# A nanobody against ribosomal protein bS6

The target is bS6, a protein of the small ribosomal subunit, from a SAR202 cluster bacterium. The site lies mostly on its β-strands, where hydrophobic side chains sit among charged ones, and extends into adjoining loops.

Target sequence: MPREREYELLMVLSPALDEAGSSKAVENVHKLISDRGGNLTAQEDWGLKRLAYPLRDFREGNYHLARFTIEVGQLRDLEASLRLREEVLRHLLTRVEA

Starting nanobody (VHH): QVQLVEYGGGSVQAGGYLRLSCVASGSISSIKAMGWYRQAPGKERELVASIYRDFLIIYADSVKGRFTISRDNAKNTVYLQMNSLKPEDTAVYYCAADTSLTNSFRYWGQGTQVTVSS

Co-folded model of the target and the binder:
């Protein structure tokens, strides 16, 4: 039987995007989650932060946190889809602990 | 529950060095984020540095190049090496931690005073 669990996704978005582009990037990621039966439970916009080390040529990134529920079996496909997004420079996906 | 205890505060002259440490205890296996905040009198608490597992280290612009955050997972301890201290670094420094990935930390230490005299 599929099991749903809660996860956190911390994303570093390209700082080359303007406000509208950043909003669209977030919407696209949320759609990747919802397309896989996931449900957003919270989100946080952390804004522009300087990186401890450059990612590609960028010294800054826009950070966004999403919390959501999803079936555990969907995680591998979700991560693969995230890796294909050029606007997402890096991501960290972890399970919410009890 | 997570408990945090800061060590290493004190008084130094401008240009000096201090190393803060923060020892975590309790339900520490679930910690995803740790950091240092500071609060000067009459000011809002501000982020100094944070570390998210092995993924991300963030510094405030005011301390980048002078302060270094590091973590010893075996000792459940986070450090803040503070070099080239300035009078404006004078504040109470707080260790913070969270069991989620967030910039709004749930667990806080009692704080340790750092005073930098000119």
């Amino acid at each position: 039987m599929p099991r749903e669990r809660e996860y956190e996704l911390l994303m570093v978005l390209s700082p080359a995007l303007d406000e509208a582009g950043s909003s669209k990037a977030v919407e696209n990621v949320h759609k990747l989650i919802s397309d896989r039966g996931g449900n957003l439970t919270a989100q946080e916009d952390w804004g522009l932060k300087r990186l401890a080390y450059p990612l590609r040529d960028f010294r800054e990134g826009n950070y966004h946190l999403a919390r959501f529920t999803i079936e555990v079996g969907q995680l591998r496909d979700l991560e693969a889809s995230l890796r294909l997004r050029e606007e997402v420079l890096r991501h960290l996906l972890t399970r919410v602990e009890a | 529950q997570v408990q945090l205890v800061e060590y290493g505060g004190g008084s130094v002259q401008a240009g000096g060095y201090l190393r803060l440490s923060c020892v975590a205890s309790g339900s520490i296996s679930s910690i995803k984020a740790m950091g240092w905040y500071r609060q000067a009198p009459g000011k809002e608490r501000e982020l100094v540095a944070s570390i998210y597992r092995d993924f991300l280290i963030i510094y405030a612009d005011s301390v980048k190049g002078r302060f270094t955050i590091s973590r010893d997972n075996a000792k459940n301890t986070v450090y803040l090496q503070m070099n080239s201290l300035k009078p404006e670094d004078t504040a109470v420094y707080y260790c913070a931690a969270d069991t989620s990935l967030t910039n709004s930390f749930r667990y806080w230490g009692q704080g340790t005073q750092v005073t930098v005299s000119s």

Structures and their scored outcomes all come from computation, not experiment. Numbering is sequential along each chain and follows no antibody scheme.

At the start, the binder's CDR2 lays Y52, F55, L56 and I58 against a target surface that includes L10, W46, K49, Y63 and L92. Binder K32 in CDR1 and L101 in CDR3 both engage target E8. Each design modifies the best so far, called the incumbent.

## CDR2 and CDR3 on the strands

Design 1 combines F55Q and S100R and is predicted to bind better. Binder F55 lies against target L10, R90, H91 and L92; Q55 trades this for a backbone hydrogen bond to R90, while binder Y52 and L56 pick up L10. Binder R100 sits near the similarly charged target R67, so CDR2 repacking seems the likelier benefit. Both substitutions are kept.

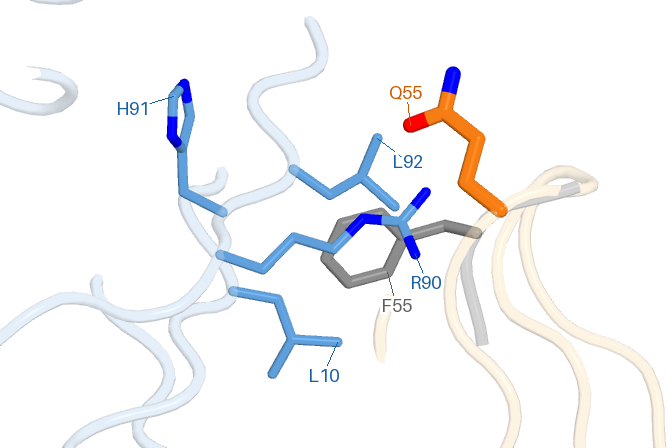
F55Q beside target L10, R90, H91 and L92, with the old side chain gray, the new one orange and the target's residues blue. These views use one predicted model apiece and draw its polar contacts as dashes; the discussion ignores those that don't recur across predictions.

Design 2, I58E with N103Y, is far inferior by the score. In the incumbent, binder I58 rests against target W46, K49 and Y63, and binder N103 also meets W46. The variant cannot be placed reliably, perhaps because a carboxylate is costly to bury among those rings.

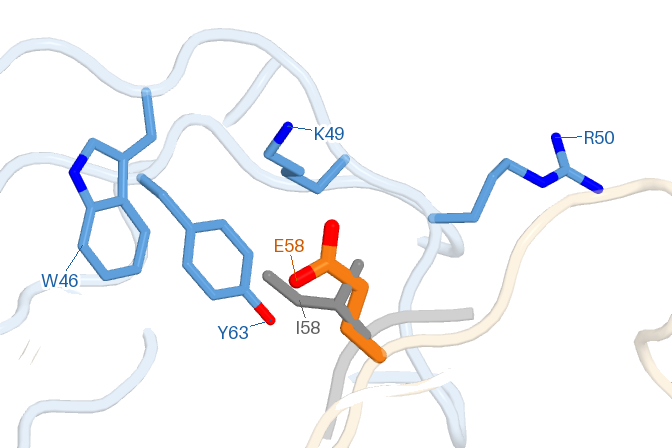
I58E with target W46, K49, R50 and Y63.

Design 3 pairs Y52I with I58V, and predicted binding is reduced. Binder I52 still reaches target L10 and W46, but the shorter V58 keeps only K49, losing W46 and Y63. New hydrogen bonds to the target's L51–Y53 loop apparently fail to compensate.

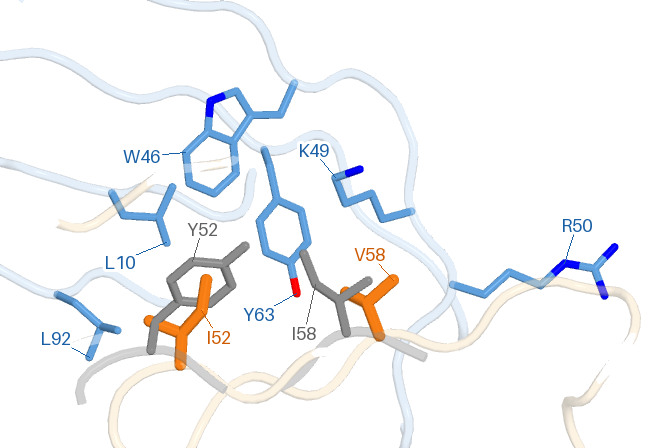
I58V and Y52I among target L10, W46, K49 and Y63.

## The target's R50–A52 edge and the W46 patch

Design 4, Y59K with N103L, is a predicted gain and becomes the incumbent. The partners stay the same: binder position 59 touches target A52, and 103 touches target W46. Leucine may suit the indole ring better than a polar amide does, though neither substitution is tested alone.

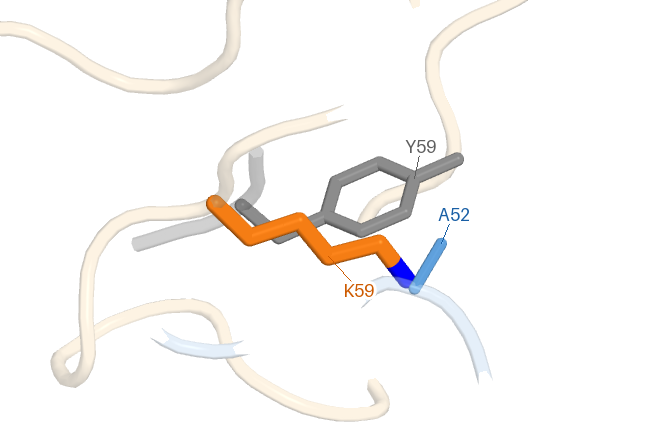
Y59K next to target A52.

Design 5 introduces Y52F and R100K and is predicted to bind worse. Binder F52 retains target L10 and W46, while K100 only grazes target E8 and R67. The backbone hydrogen bond from binder I57 to target Y63 disappears, which may contribute.

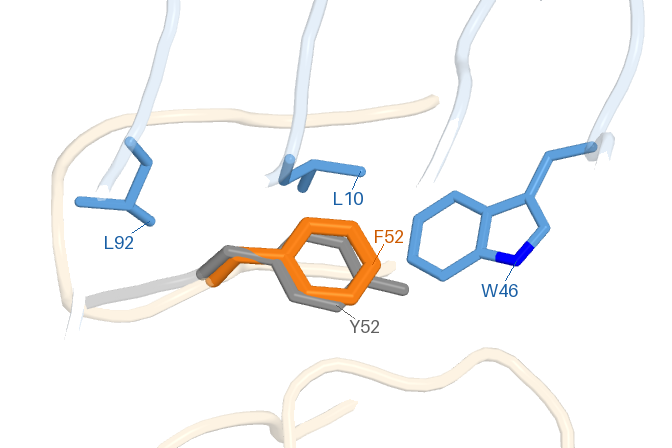
Y52F with target L10, W46 and L92.

Design 6, K59E with R100Y, is superior by the score, and both substitutions carry forward. Where binder K59 touches only target A52, E59 adds a salt bridge, packing and a main-chain hydrogen bond with target R50. Binder Y100 lies against target E8 and V96 and removes a positive charge beside R67. Both changes plausibly improve the match to the target's arginines.

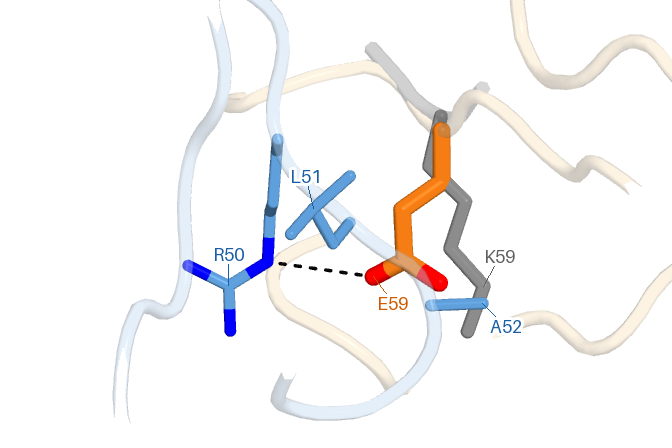
K59E alongside target R50, L51 and A52.

## Around target L92, W46 and R50

Design 7, R53T with L101K, is a large predicted loss, with no dependable binding geometry. In the incumbent both binder residues touch target L92, and L101 also lies against target E8 and hydrogen-bonds through its backbone to E8 and R67. Lysine probably fits this close-packed spot poorly.

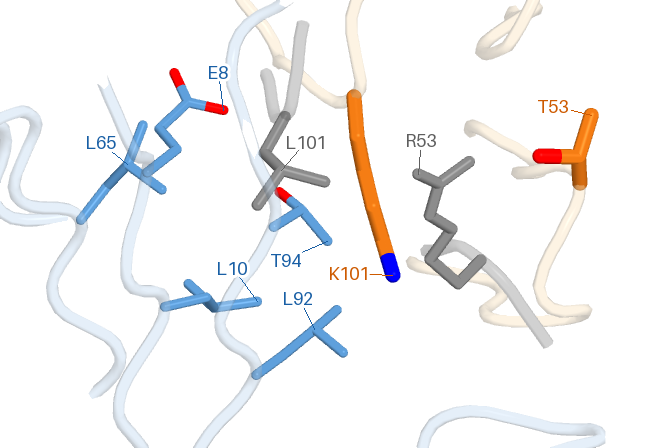
L101K and R53T near target E8, L65, L92 and T94.

Design 8 makes I58F and T102S and is predicted to bind far worse. No reliable complex emerges. Binder T102 scarcely reaches target W46, whereas I58 nestles among target W46, K49 and Y63, where a phenyl ring may not fit.

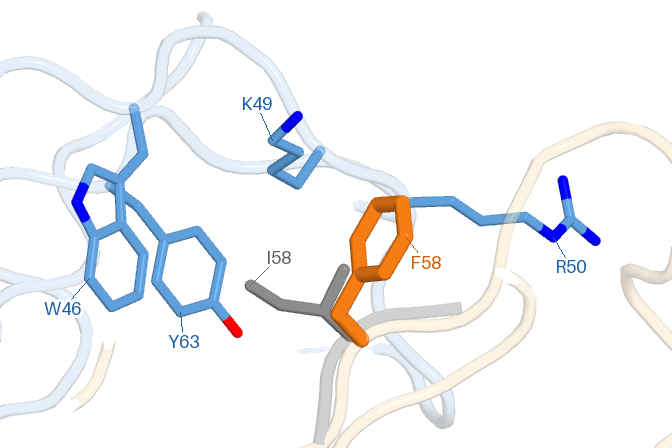
I58F overlaid on the incumbent's pose, with target W46, K49, R50 and Y63.

Design 9 combines R53L with T102S, and predicted binding is essentially unchanged, so the incumbent stays. Binder L53 keeps target L92 and adds T94, while S102 remains marginal. Binder I57 loses its bond to target Y63, so that bond alone seems not to be decisive. The tolerance of T102S here points to I58F as the trouble in design 8.

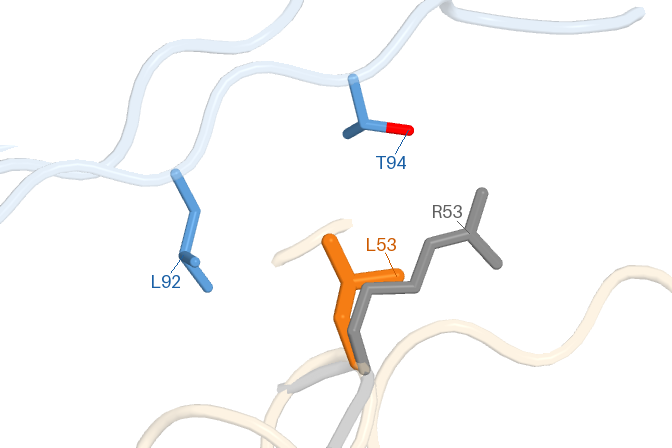
R53L against target L92 and T94.

Design 10, E59D with L103G, is far inferior by the score and yields no trustworthy pose. Aspartate keeps the charge but may be too short to engage target R50 as glutamate does, and glycine removes the side chain resting on target W46. Either could be responsible.

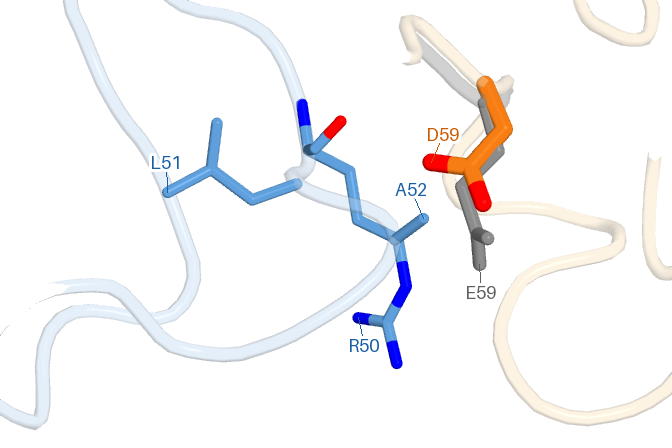
E59D superimposed on the incumbent's pose, beside target R50, L51 and A52.

Design 11 swaps isomers, I58L and L103I, and predicted binding is greatly reduced. Both binder residues keep their target partners, and only the packing of binder E59 against target R50 is lost. The contacts do not explain so large an effect.

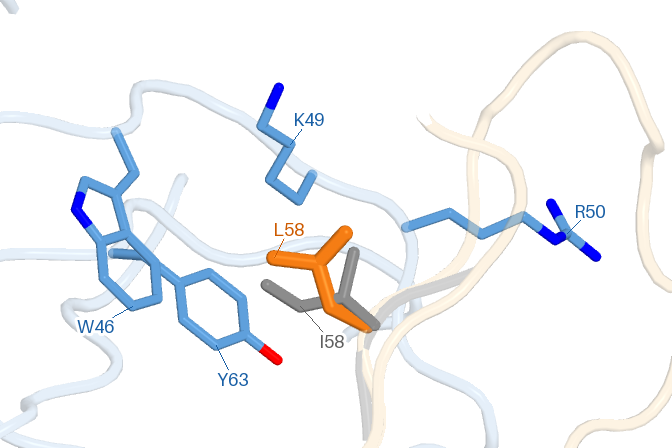
I58L amid target W46, K49, R50 and Y63.

## The hydrophobic center and its rim

Design 12, L56H with L101N, is predicted to be very harmful. Binder L56 ordinarily covers target L10, V12, R90 and L92, and binder L101 shares L92. The variant has no well-defined placement, consistent with polar groups being a poor match for these aliphatic surfaces.

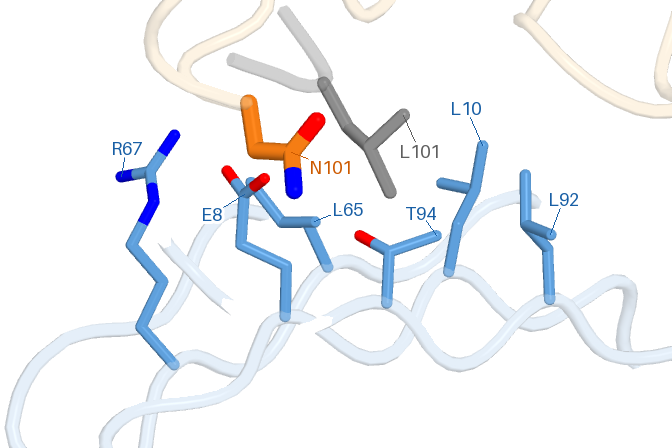
L101N laid onto the incumbent's pose, near target E8, L65, R67 and L92.

Design 13, R53I with Y100R, is about level by the score and is not adopted. Binder position 53 shifts from target L92 to T94, and R100 again approaches target R67. Since arginine returns at little apparent cost, K59E may be the main contributor in design 6, although R53I could mask a loss.

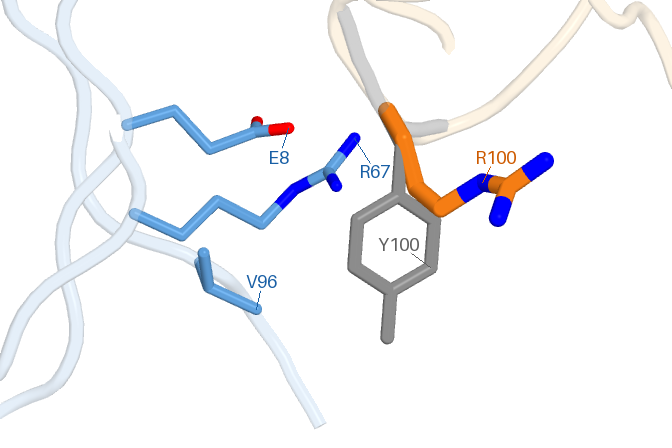
Y100R with target E8, R67 and V96.

Design 14 carries Y52W and L56T and is predicted to bind far worse. The original binder residues share target L10, with Y52 also meeting target W46. Tryptophan may crowd this patch while threonine underfills it, but there is no reliable model to check.

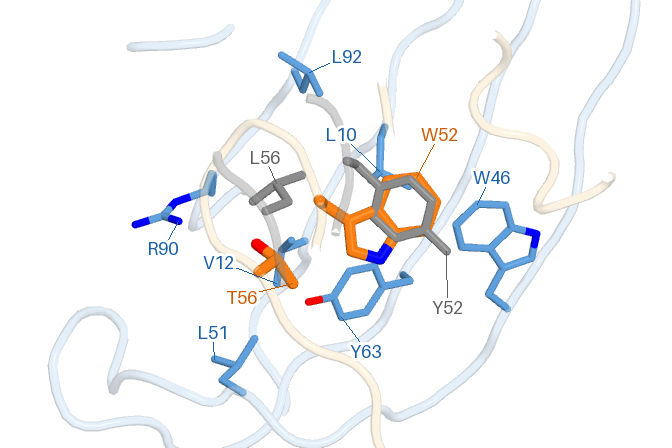
L56T and Y52W among target L10, V12, W46, R90 and L92.

Design 15, Y52N with I58R, brings a large predicted loss and no credible pose. Two binder side chains that cover target W46 become polar, and the arginine would also lie near target K49, where repulsion is plausible.

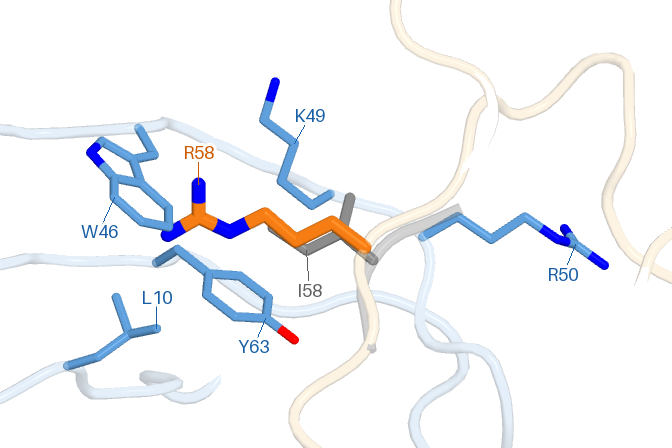
I58R overlaid on the incumbent's pose, with target W46, K49, R50 and Y63.

Design 16, Q55G with L103Q, is far inferior by the score, and its placement is uncertain. In this incumbent, binder Q55 makes a backbone hydrogen bond to target Y53, and binder L103 contacts target W46. Glycine may loosen CDR2, while glutamine offers W46 a less hydrophobic partner.

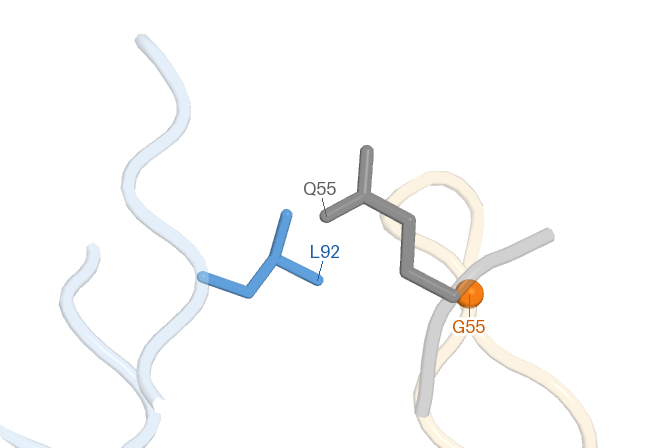
Q55G mapped onto the incumbent's pose, near target L92.

## Toward target T94 and E8

Design 17 joins Y52L and R53F, and predicted binding is sharply reduced. Binder L52 keeps target W46 but loses L10, and binder position 53 moves from target L92 to T94. Binder L56, I57 and L101 also lose contacts with target L10, Y63 and L92, respectively, suggesting a general loosening of the center.

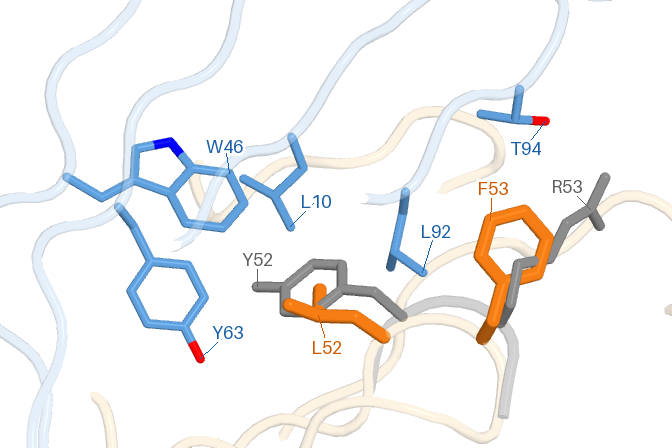
Y52L and R53F with target L10, W46, Y63, L92 and T94.

Design 18, K32Y with I58M, is predicted to bind worse. Binder Y32 gains a hydrogen bond to target E97 but gives up lysine's salt bridge to target E8 and hydrogen bond to T94. Binder M58 keeps isoleucine's partners. The lost salt bridge is a plausible cause, though design 11 warns that retained contacts at 58 guarantee little.

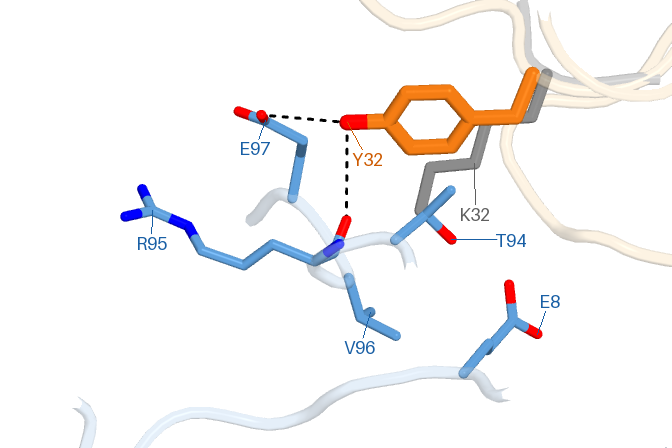
K32Y beside target E8, T94, R95, V96 and E97.

## The whole interface

The best overall is design 6, which differs from the start by F55Q, Y59E, S100Y and N103L. It is predicted to bind far better than the start, and its interface is modelled with confidence.

Its sequence: QVQLVEYGGGSVQAGGYLRLSCVASGSISSIKAMGWYRQAPGKERELVASIYRDQLIIEADSVKGRFTISRDNAKNTVYLQMNSLKPEDTAVYYCAADTYLTLSFRYWGQGTQVTVSS

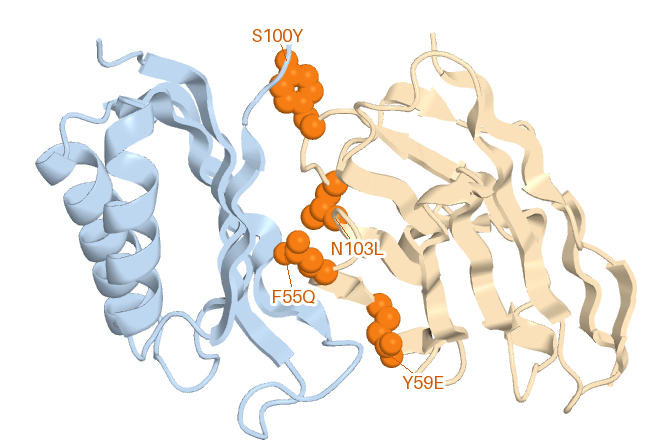
The final complex, with the target pale blue, the binder pale orange and side chains that differ from the start as orange spheres.

The predictions favor a closely fitted hydrophobic center: binder Y52 over target L10 and W46, binder I58 and L103 against W46, and binder L56 and L101 around target L92. Every design replacing Y52 or I58 fares worse, even with similar side chains. At the edges they favor complementary charges, with binder K32 facing target E8 and binder E59 facing target R50. Binder positions 53, 100 and 102 appear more permissive.

Because substitutions come in pairs, these assignments are inferences. On that evidence, the predictions argue against adding charge or polarity to the central positions, changing their size or branching, and introducing glycine or shortening the glutamate where the loops meet the target.